Nanobody substitutions against a bacterial antibiotic biosynthesis monooxygenase

The target is a bacterial antibiotic biosynthesis monooxygenase, with the sequence: MTAYNVVRMRVKEGREQDFIDRNWQVDPELMKGLKRISIVSTGDRNYCLIGEWEDAEAIAGAGPIMISALDTFRDTLEDLGLGTGVTEAMSGEAVIVGYGKGESP

The starting nanobody, numbered sequentially along its chain, is: QVKLQQSGGGLVQPGGSLRLSCAASESISNFVGMGWYRQAPGNQRELVATIFSTGSILYADSVKGRFTISRDNAKNTVYLQMNNLEPGDTAVYYCNLVLRISSESREKYWGQGTQVTVSS

Modelled complex:
């Protein structure tokens, strides 16, 4: 079943270009089962990383690699003030998948 | 097409120093980062050091304080000064360049690799 993870982050003042550059350096091909990744600007230095995966097991299996990727840009991130550090993450299986115009993924 | 030419490397005793260089074949206005990865036999390729277009620098924890990356913008060249080398630094070192081609794509270029061997 297709699965998704979402990671919310806020980037430090003046570090947004570094954050973007560090993420261009990351190799998504190393994450087995990853179908697509998007990093979305939501304003006020807030960003969401959205991953689409073959299944939830693929997300769990990519944990160490995702932590290594985070380490390359961790210093660009603010603490979110939630007791969880610099990221707020969630994941789950899709309960509905819809496709817009054009080809499905 | 950008090409990366590496030089430096070789055999050195523990505690010794080496300097690697990597020259890009042309001036690059859209680069993201340029730096070094290394790969020892049986291991995955790992980041060593990268200098980004902003001038910020990222080092692997294992080399902090011992290695220094620098860039000569006029020569499109990066250098890796490796001091206090340890046997664990033995690997093939690859220059890496990442270019942003568009808002949705990138290209990565690799040098030919150079062997660094640290042994007594």
């Amino acid at each position: 079943m297709t699965a998704y993870n979402v990671v919310r982050m806020r980037v430090k003042e003046g570090r947004e270009q570094d954050f973007i550059d560090r993420n261009w350096q990351v190799d998504p091909e190393l994450m087995k089962g990853l179908k697509r990744i998007s990093i979305v600007s939501t304003g006020d230095r807030n960003y969401c990383l959205i991953g689409e995966w073959e299944d939830a097991e693929a997300i769990a299996g990519a944990g160490p690699i995702m932590i290594s990727a985070l380490d390359t840009f961790r210093d660009t991130l603010e603490d979110l003030g939630l007791g969880t550090g610099v990221t707020e993450a969630m994941s789950g299986e899709a309960v509905i998948v819809g496709y817009g115009k054009g080809e499905s993924p | 097409q950008v090409k990366l030419q590496q030089s430096g490397g070789g055999l050195v005793q523990p505690g010794g120093s080496l300097r690697l260089s990597c020259a890009a074949s042309e001036s690059i206005s859209n680069f993201v980062g340029m730096g070094w990865y290394r790969q020892a036999p049986g291991n995955q390729r790992e980041l060593v050091a990268t200098i980004f277009s902003t001038g910020s620098i990222l080092y692997a924890d294992s080399v902090k304080g011992r290695f220094t990356i620098s860039r000569d913008n006029a020569k499109n060249t990066v250098y890796l000064q490796m001091n206090n080398l340890e046997p664990g630094d033995t690997a093939v070192y690859y220059c890496n360049l990442v270019l942003r081609i568009s808002s949705e794509s990138r290209e990565k270029y690799w040098g030919q690799g150079t062997q660094v061997t640290v042994s007594s």

All structures and binding effects described here are computed by a model, and none is measured.

1. What happens when the binder's glutamate 104, in CDR3, is changed to tyrosine? Prediction: The candidate scores below the starting design, which remains the reference, meaning the best design so far. Glu104 only grazes the target's Trp24, and with tyrosine there the model cannot place the binder confidently. An aromatic ring near a tryptophan might stack against it, but there is no evidence of that here.

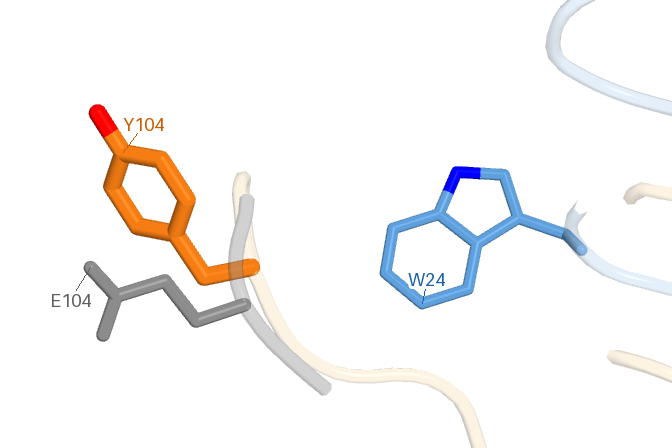
Glutamate 104 to tyrosine, laid onto the reference pose near the target's Trp24, with the old side chain gray, the new one orange and target residues blue. These views use one predicted model apiece and draw its polar contacts as dashes; the text counts only contacts that most of the models share.

2. How does glycine 33 to glutamine, in CDR1, fare? Prediction: The modelled interface deteriorates sharply. Gly33 lies just within reach of the target's Gln25, and the glutamine candidate has no reliable pose. Glycine has no side chain, so a plausible reading is that this spot lacks room for one as long as glutamine's.

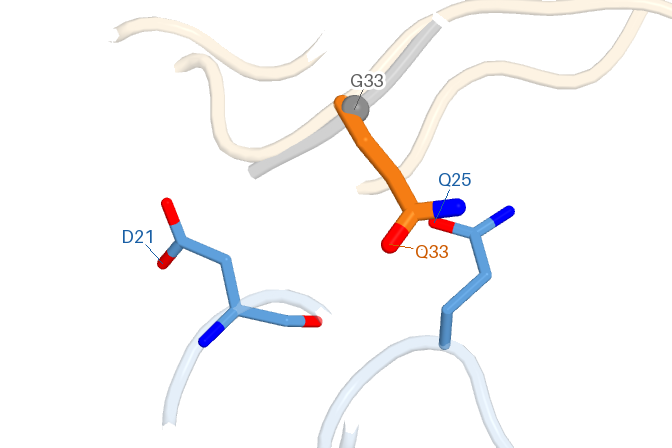
Glycine 33 to glutamine, laid onto the reference pose beside the target's Asp21 and Gln25.

3. What follows from serine 56 to methionine, in CDR2? Prediction: Binding is predicted to weaken greatly. Ser56 hydrogen-bonds to the target's Asp18 and Arg22, a role that suits a hydroxyl, which can both donate and accept. Methionine is longer and largely nonpolar, probably a poor match for these charged partners, and the binder's placement becomes uncertain.

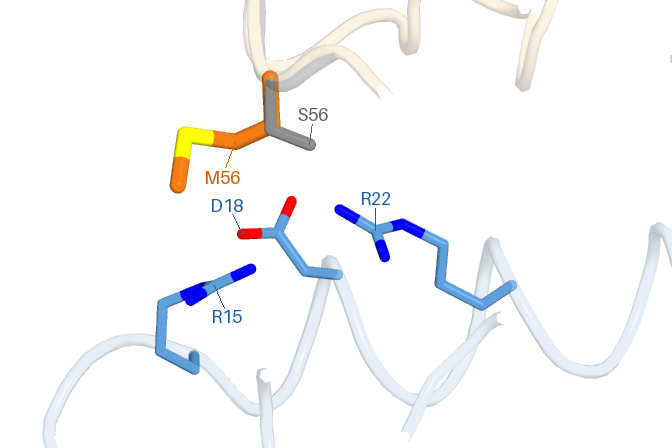
Serine 56 to methionine, laid onto the reference pose with the target's Arg15, Asp18 and Arg22.

4. What does arginine 100 to valine do in CDR3? Prediction: The candidate scores above the reference and takes its place. Both side chains rest against the target's Trp24, so a compact hydrocarbon is enough to keep this contact. Valine may do so with less flexibility to give up, though the contacts do not explain the gain. It comes even as the binder's Arg106 loses its salt bridge to the target's Asp27.

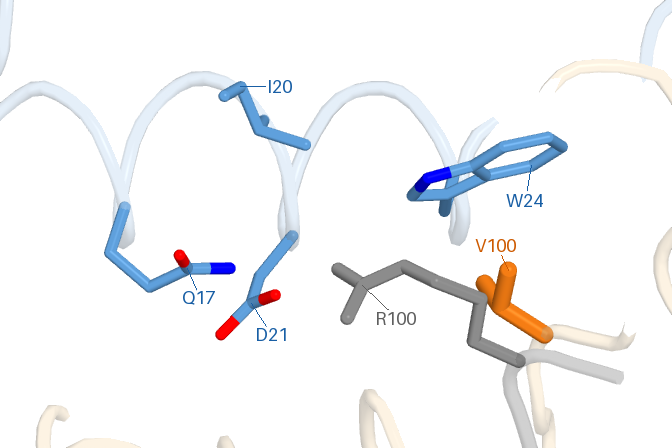
Arginine 100 to valine, with the target's Gln17, Ile20, Asp21 and Trp24.

5. With Val100 in place, what is the effect of serine 56 to asparagine? Prediction: This substitution is predicted to weaken binding. Serine's hydrogen bonds to the target's Asp18 and Arg22 give way to a glancing contact with Asp18. The neighbours suffer too: the binder's Ser53 loses its hydrogen bond to the target's Asp21, and its Thr54 loses both a hydrogen bond to Asp18 and packing against Gln17. New packing of the binder's Thr50 against the target's Gln25 does not compensate. Polarity alone seems insufficient at position 56, where size and geometry probably matter as well.

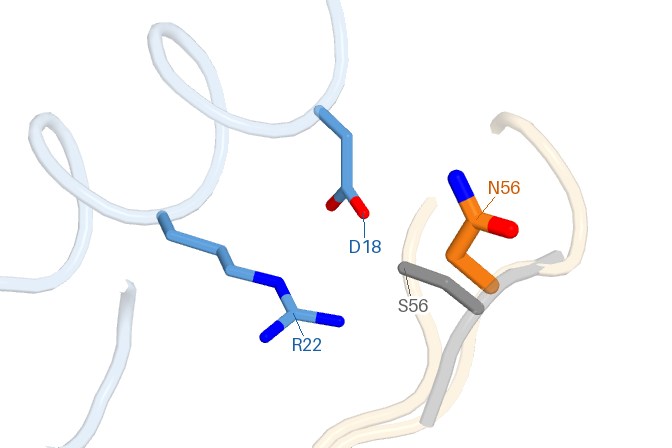
Serine 56 to asparagine, with the target's Asp18 and Arg22.

6. What about serine 53 to threonine together with serine 56 to tryptophan, both in CDR2? Prediction: The pair scores far below the reference. The binder's Ser53 hydrogen-bonds to the target's Asp21, and its Ser56 to Asp18 and Arg22; after the change, no dependable pose emerges. Threonine keeps a hydroxyl, whereas tryptophan puts a bulky ring system into a polar site. That makes tryptophan the likelier culprit, but this candidate cannot separate the two.

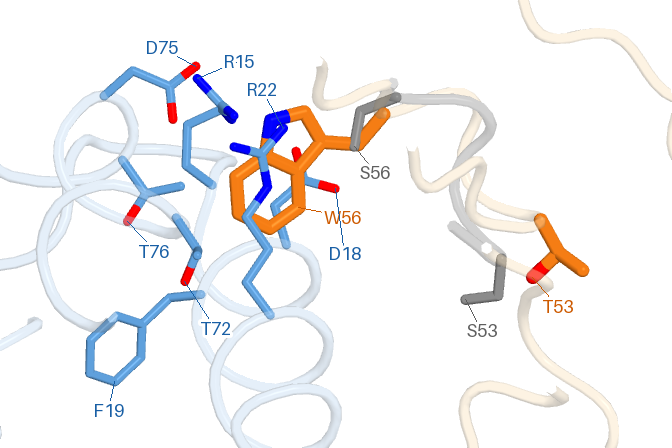
Serine 56 to tryptophan and serine 53 to threonine, laid onto the reference pose among target residues including Asp18, Phe19, Arg22 and Thr72.

7. How does the design respond to phenylalanine 52 to leucine, in CDR2? Prediction: A large deterioration of the modelled interface follows. Phe52 lies against the target's Asp21, Arg22 and Gln25, which sit along one helix. With leucine, the model no longer settles on a binding arrangement. Although leucine is also hydrophobic, it may be unable to cover these side chains as a broad, flat ring does.

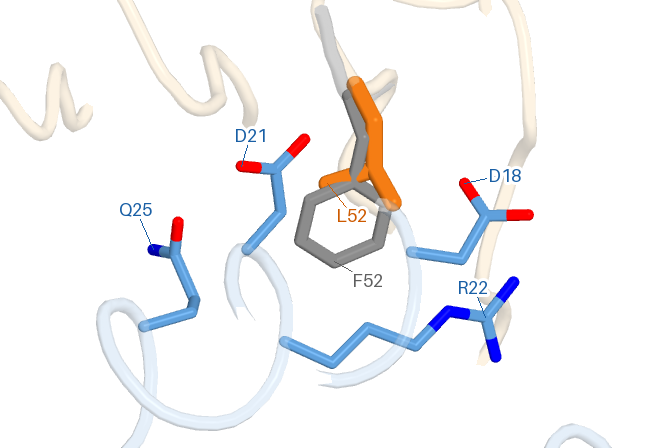
Phenylalanine 52 to leucine, laid onto the reference pose with the target's Asp18, Asp21, Arg22 and Gln25.

8. Where does valine 32 to tyrosine, in CDR1, leave the design? Prediction: It falls far below the reference. Val32 nestles against the target's Asp21 and Trp24, while the tyrosine candidate cannot be positioned with confidence. The likely inference is that a small branched side chain already fills this space and a phenol ring overfills it.

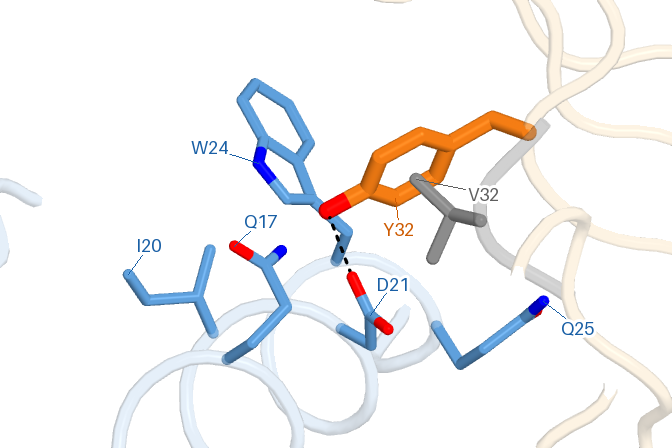
Valine 32 to tyrosine, with the target's Gln17, Ile20, Asp21, Trp24 and Gln25.

9. What comes of phenylalanine 52 to tyrosine? Prediction: The modelled interface improves, and this candidate becomes the reference. Tyr52 preserves the ring's packing against the target's Asp21, Arg22 and Gln25 and adds a hydrogen bond to Gln25. The binder's Thr50 now also packs against and hydrogen-bonds to Gln25, and the backbone of its Ser53 gains a hydrogen bond to Asp21, although its Val98 slips away from Gln25. Taken with the leucine result, this suggests that the ring provides the fit and the hydroxyl extends a polar network.

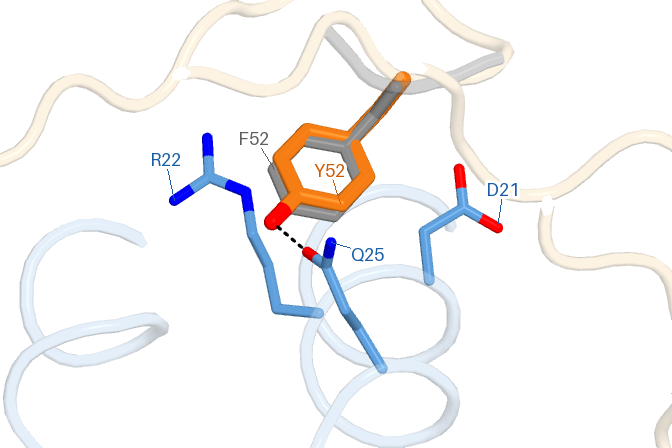
Phenylalanine 52 to tyrosine, with the target's Asp21, Arg22 and Gln25.

10. Now that the binder carries Tyr52 and Val100, what do isoleucine 28 to phenylalanine, in CDR1, and valine 100 to lysine do together? Prediction: The candidate scores about level with the reference, which is retained. Position 28 has no persistent contact with the target in either form. Lys100 leans on the target's Trp24 as valine does, presumably through its hydrocarbon stretch. A positive charge can therefore be accommodated here in this combination, though a level result may conceal opposing effects.

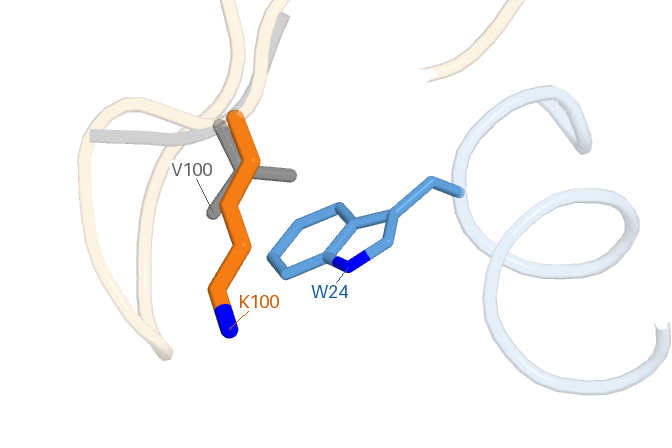
Valine 100 to lysine, with the target's Trp24.

11. What is the result of serine 103 to aspartate, in CDR3? Prediction: A steep loss of binding is predicted. Ser103 merely brushes the target's Trp24, yet aspartate leaves the pose in doubt. So faint a contact does not account for the loss. A new negative charge next to the binder's own Glu104 might disturb the loop, but that is conjecture.

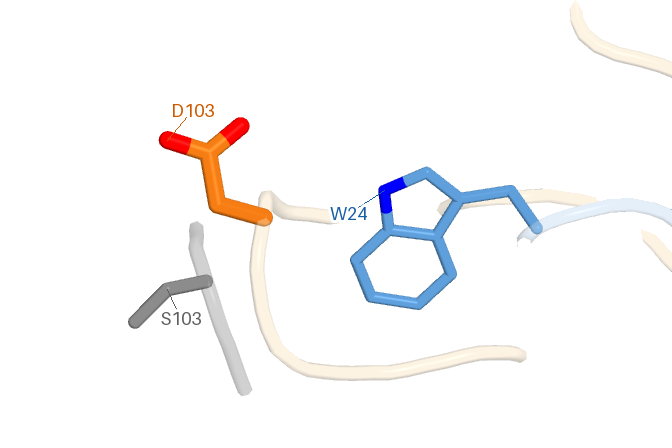
Serine 103 to aspartate, with the target's Trp24.

12. How does asparagine 96 to leucine, at the base of CDR3, compare? Prediction: It scores far below the reference. Both residues make only marginal contact with the target's Gln25, so the telling changes lie elsewhere. The binder's Tyr37 and Thr50 lose their hydrogen bonds to Gln25, and its Val32 comes off the target's Trp24, while its Val98 regains packing against Gln25. Leucine resembles asparagine in size but has no polar side-chain group, and it appears to upset the network around Gln25.

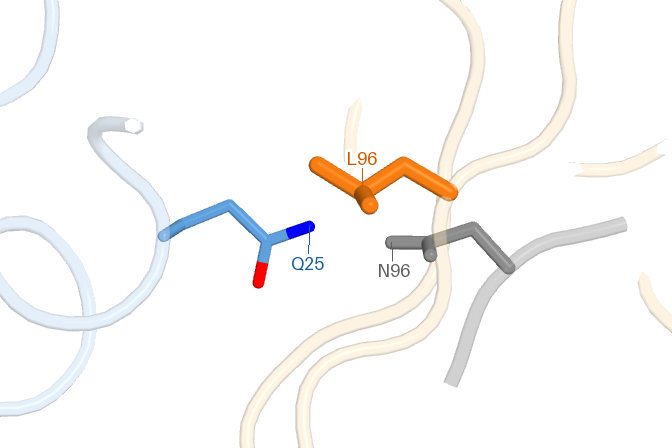
Asparagine 96 to leucine, with the target's Gln25.

13. What does isoleucine 28 to phenylalanine do alone? Prediction: The modelled interface deteriorates severely. Ile28 holds no lasting contact with the target, yet this candidate lacks a trustworthy pose, so the contacts offer no explanation. Candidate 10 has the same substitution plus Lys100 and holds level, which suggests that the effect of Phe28 depends on the rest of the binder.

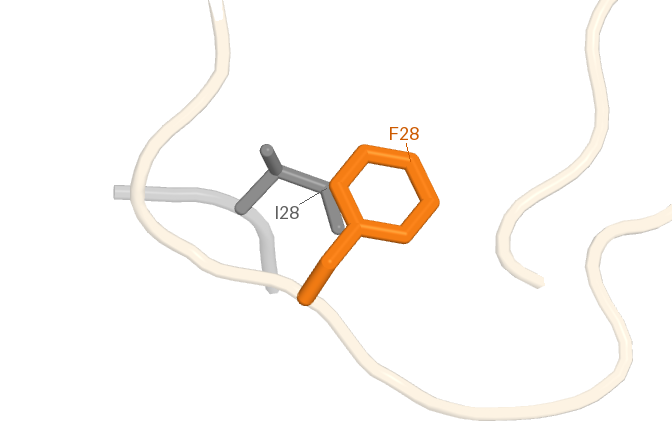
Isoleucine 28 to phenylalanine, with no target residue close enough to be drawn.

14. What happens with glutamate 104 to aspartate? Prediction: This substitution is predicted to weaken binding greatly. Glu104 sits at the fringe of the target's Trp24, and with aspartate the model is unsure where the binder belongs. The charge is unchanged and the side chain just one carbon shorter. Since tyrosine also scores below glutamate, the position may have a role in loop shape that its contacts do not reveal.

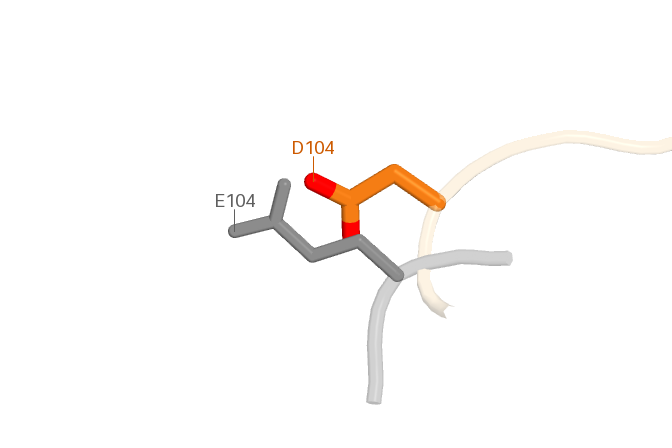
Glutamate 104 to aspartate, with no target residue close enough to be drawn.

15. How does isoleucine 28 to phenylalanine fare alongside valine 98 to isoleucine, in CDR3? Prediction: The pair is predicted to strengthen binding, and both substitutions enter the new reference. Position 28 still makes no sustained contact. Val98 only skims the target's Trp24, whereas Ile98, larger by one carbon, packs against the target's Gln25. Candidate 13 differs only in lacking Ile98 and scores far lower, so isoleucine makes the difference when Phe28 is present, probably through its extra reach. Whether Phe28 contributes anything is unknown, since Ile98 is not tested without it.

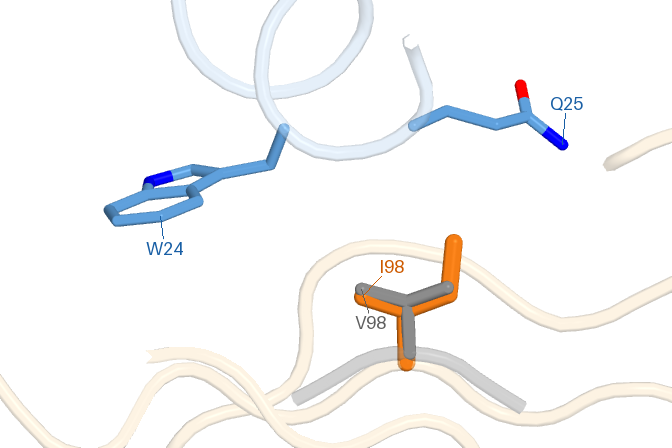
Valine 98 to isoleucine, with the target's Trp24 and Gln25.

16. What follows from threonine 54 to arginine with serine 56 to valine, both in CDR2? Prediction: The candidate lands far below the new reference. The binder's Thr54 packs against the target's Gln17 and Asp18 and hydrogen-bonds to Asp18, while its Ser56 bonds to Asp18 and Arg22. Replacing both hydroxyls leaves no convincing pose. Arginine could in principle pair with Asp18, but it is long and might be repelled by Arg22, and valine's side chain cannot hydrogen-bond. Either substitution could be responsible.

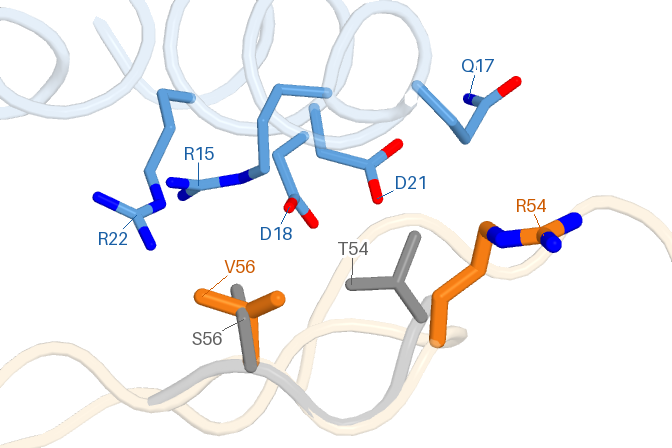
Threonine 54 to arginine and serine 56 to valine, laid onto the reference pose with the target's Arg15, Gln17, Asp18, Asp21 and Arg22.

17. What do serine 103 to lysine and glutamate 104 to arginine do together in CDR3? Prediction: The modelled interface becomes much poorer. Both original residues touch the target's Trp24 only lightly, and the candidate's position on the target is unresolved. Added positive charge might seem suited to the target's acidic Asp27 and Glu29, but no benefit appears. Aspartate at either position also fares badly, so a simple charge rule does not explain this stretch.

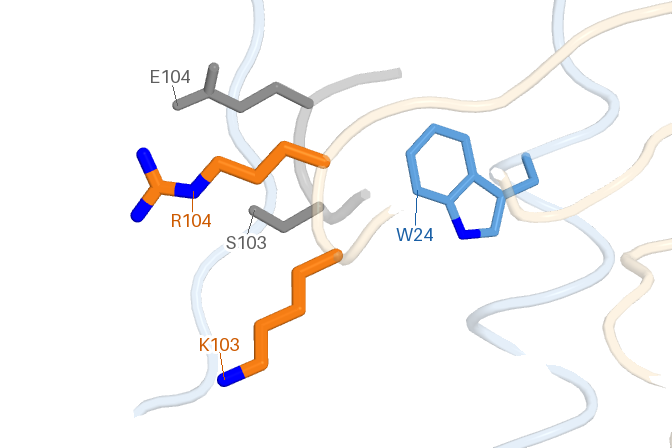
Serine 103 to lysine and glutamate 104 to arginine, laid onto the reference pose near the target's Trp24.

18. What is the effect of serine 102 to aspartate, in CDR3? Prediction: The candidate scores far below the reference. Ser102 has only a passing contact with the target's Trp24, and the aspartate version yields no secure placement. As with its neighbours, an indirect effect on the loop is possible, but the contacts cannot establish a cause.

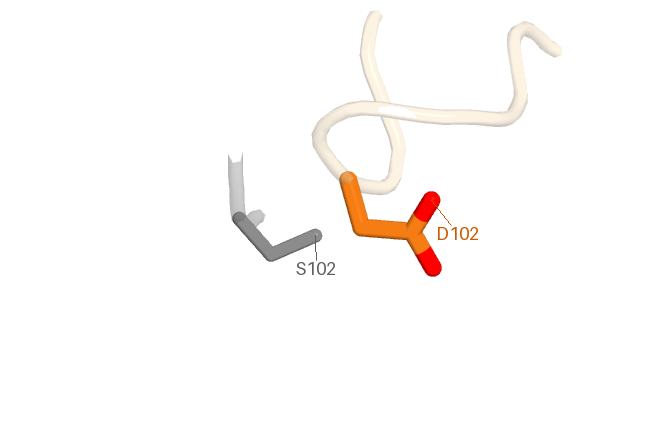
Serine 102 to aspartate, with no target residue close enough to be drawn.

19. What about tyrosine 52 to valine, in CDR2, with isoleucine 98 to histidine, in CDR3? Prediction: Binding is predicted to weaken drastically. The binder's Tyr52 covers the target's Asp21, Arg22 and Gln25 and hydrogen-bonds to Gln25, against which its Ile98 also packs. With both replaced, the model finds no arrangement it can support. Losing the ring at position 52 echoes the leucine result, but histidine's share of the decline cannot be separated out.

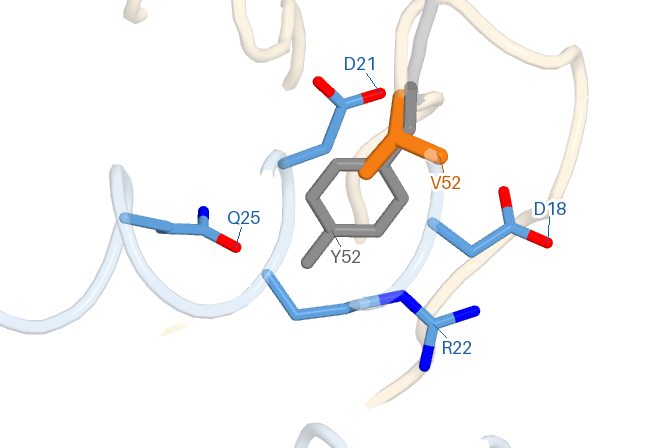
Tyrosine 52 to valine, laid onto the reference pose with the target's Asp18, Asp21, Arg22 and Gln25.

The best design overall is candidate 15, which scores far above the starting nanobody and has a confidently predicted interface. It carries isoleucine 28 to phenylalanine, phenylalanine 52 to tyrosine, valine 98 to isoleucine and arginine 100 to valine.

Its sequence is: QVKLQQSGGGLVQPGGSLRLSCAASESFSNFVGMGWYRQAPGNQRELVATIYSTGSILYADSVKGRFTISRDNAKNTVYLQMNNLEPGDTAVYYCNLILVISSESREKYWGQGTQVTVSS

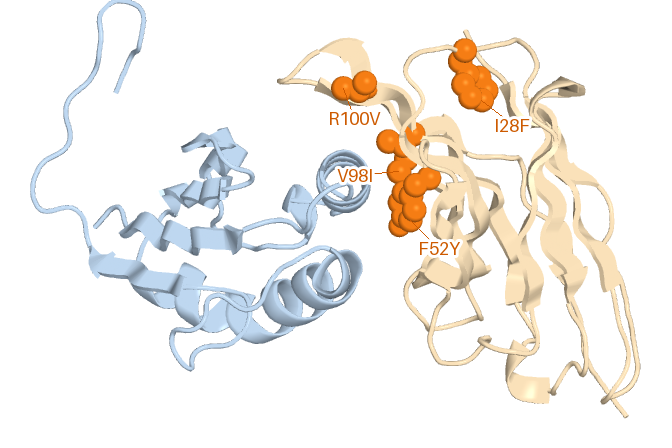
The whole final complex, with the target pale blue, the binder pale orange and the side chains that differ from the start as orange spheres.

What, then, does this target want from a binder? The predictions favor a close fit along the helical stretch from its Gln17 to Gln25. Around the target's Gln25, they favor an aromatic ring at binder position 52, preferably tyrosine, hydrogen bonds from Tyr37 and Thr50, and packing from Ile98, with polar Asn96 and tiny Gly33 retained. Facing the target's Asp18, Asp21 and Arg22, they favor the small hydroxyl side chains of Ser53, Thr54 and Ser56, with the binder's Leu58 resting on the target's Thr72.

At the target's Trp24, compact hydrocarbon side chains at binder positions 32 and 100 do well, although lysine at 100 is tolerated in one combination. The binder's Arg106 also packs against Trp24, hydrogen-bonds to the target's backbone at Trp24 and Val26, and again forms a salt bridge with Asp27 in the final design, though no substitution tests its importance.

The predictions argue against extra bulk at binder positions 32, 33 and 56, against losing the ring at 52, and against leucine at 96. They also favor leaving Ser102, Ser103 and Glu104 as they are and treating position 28 with caution, since even residues with little or no target contact can sway the modelled interface.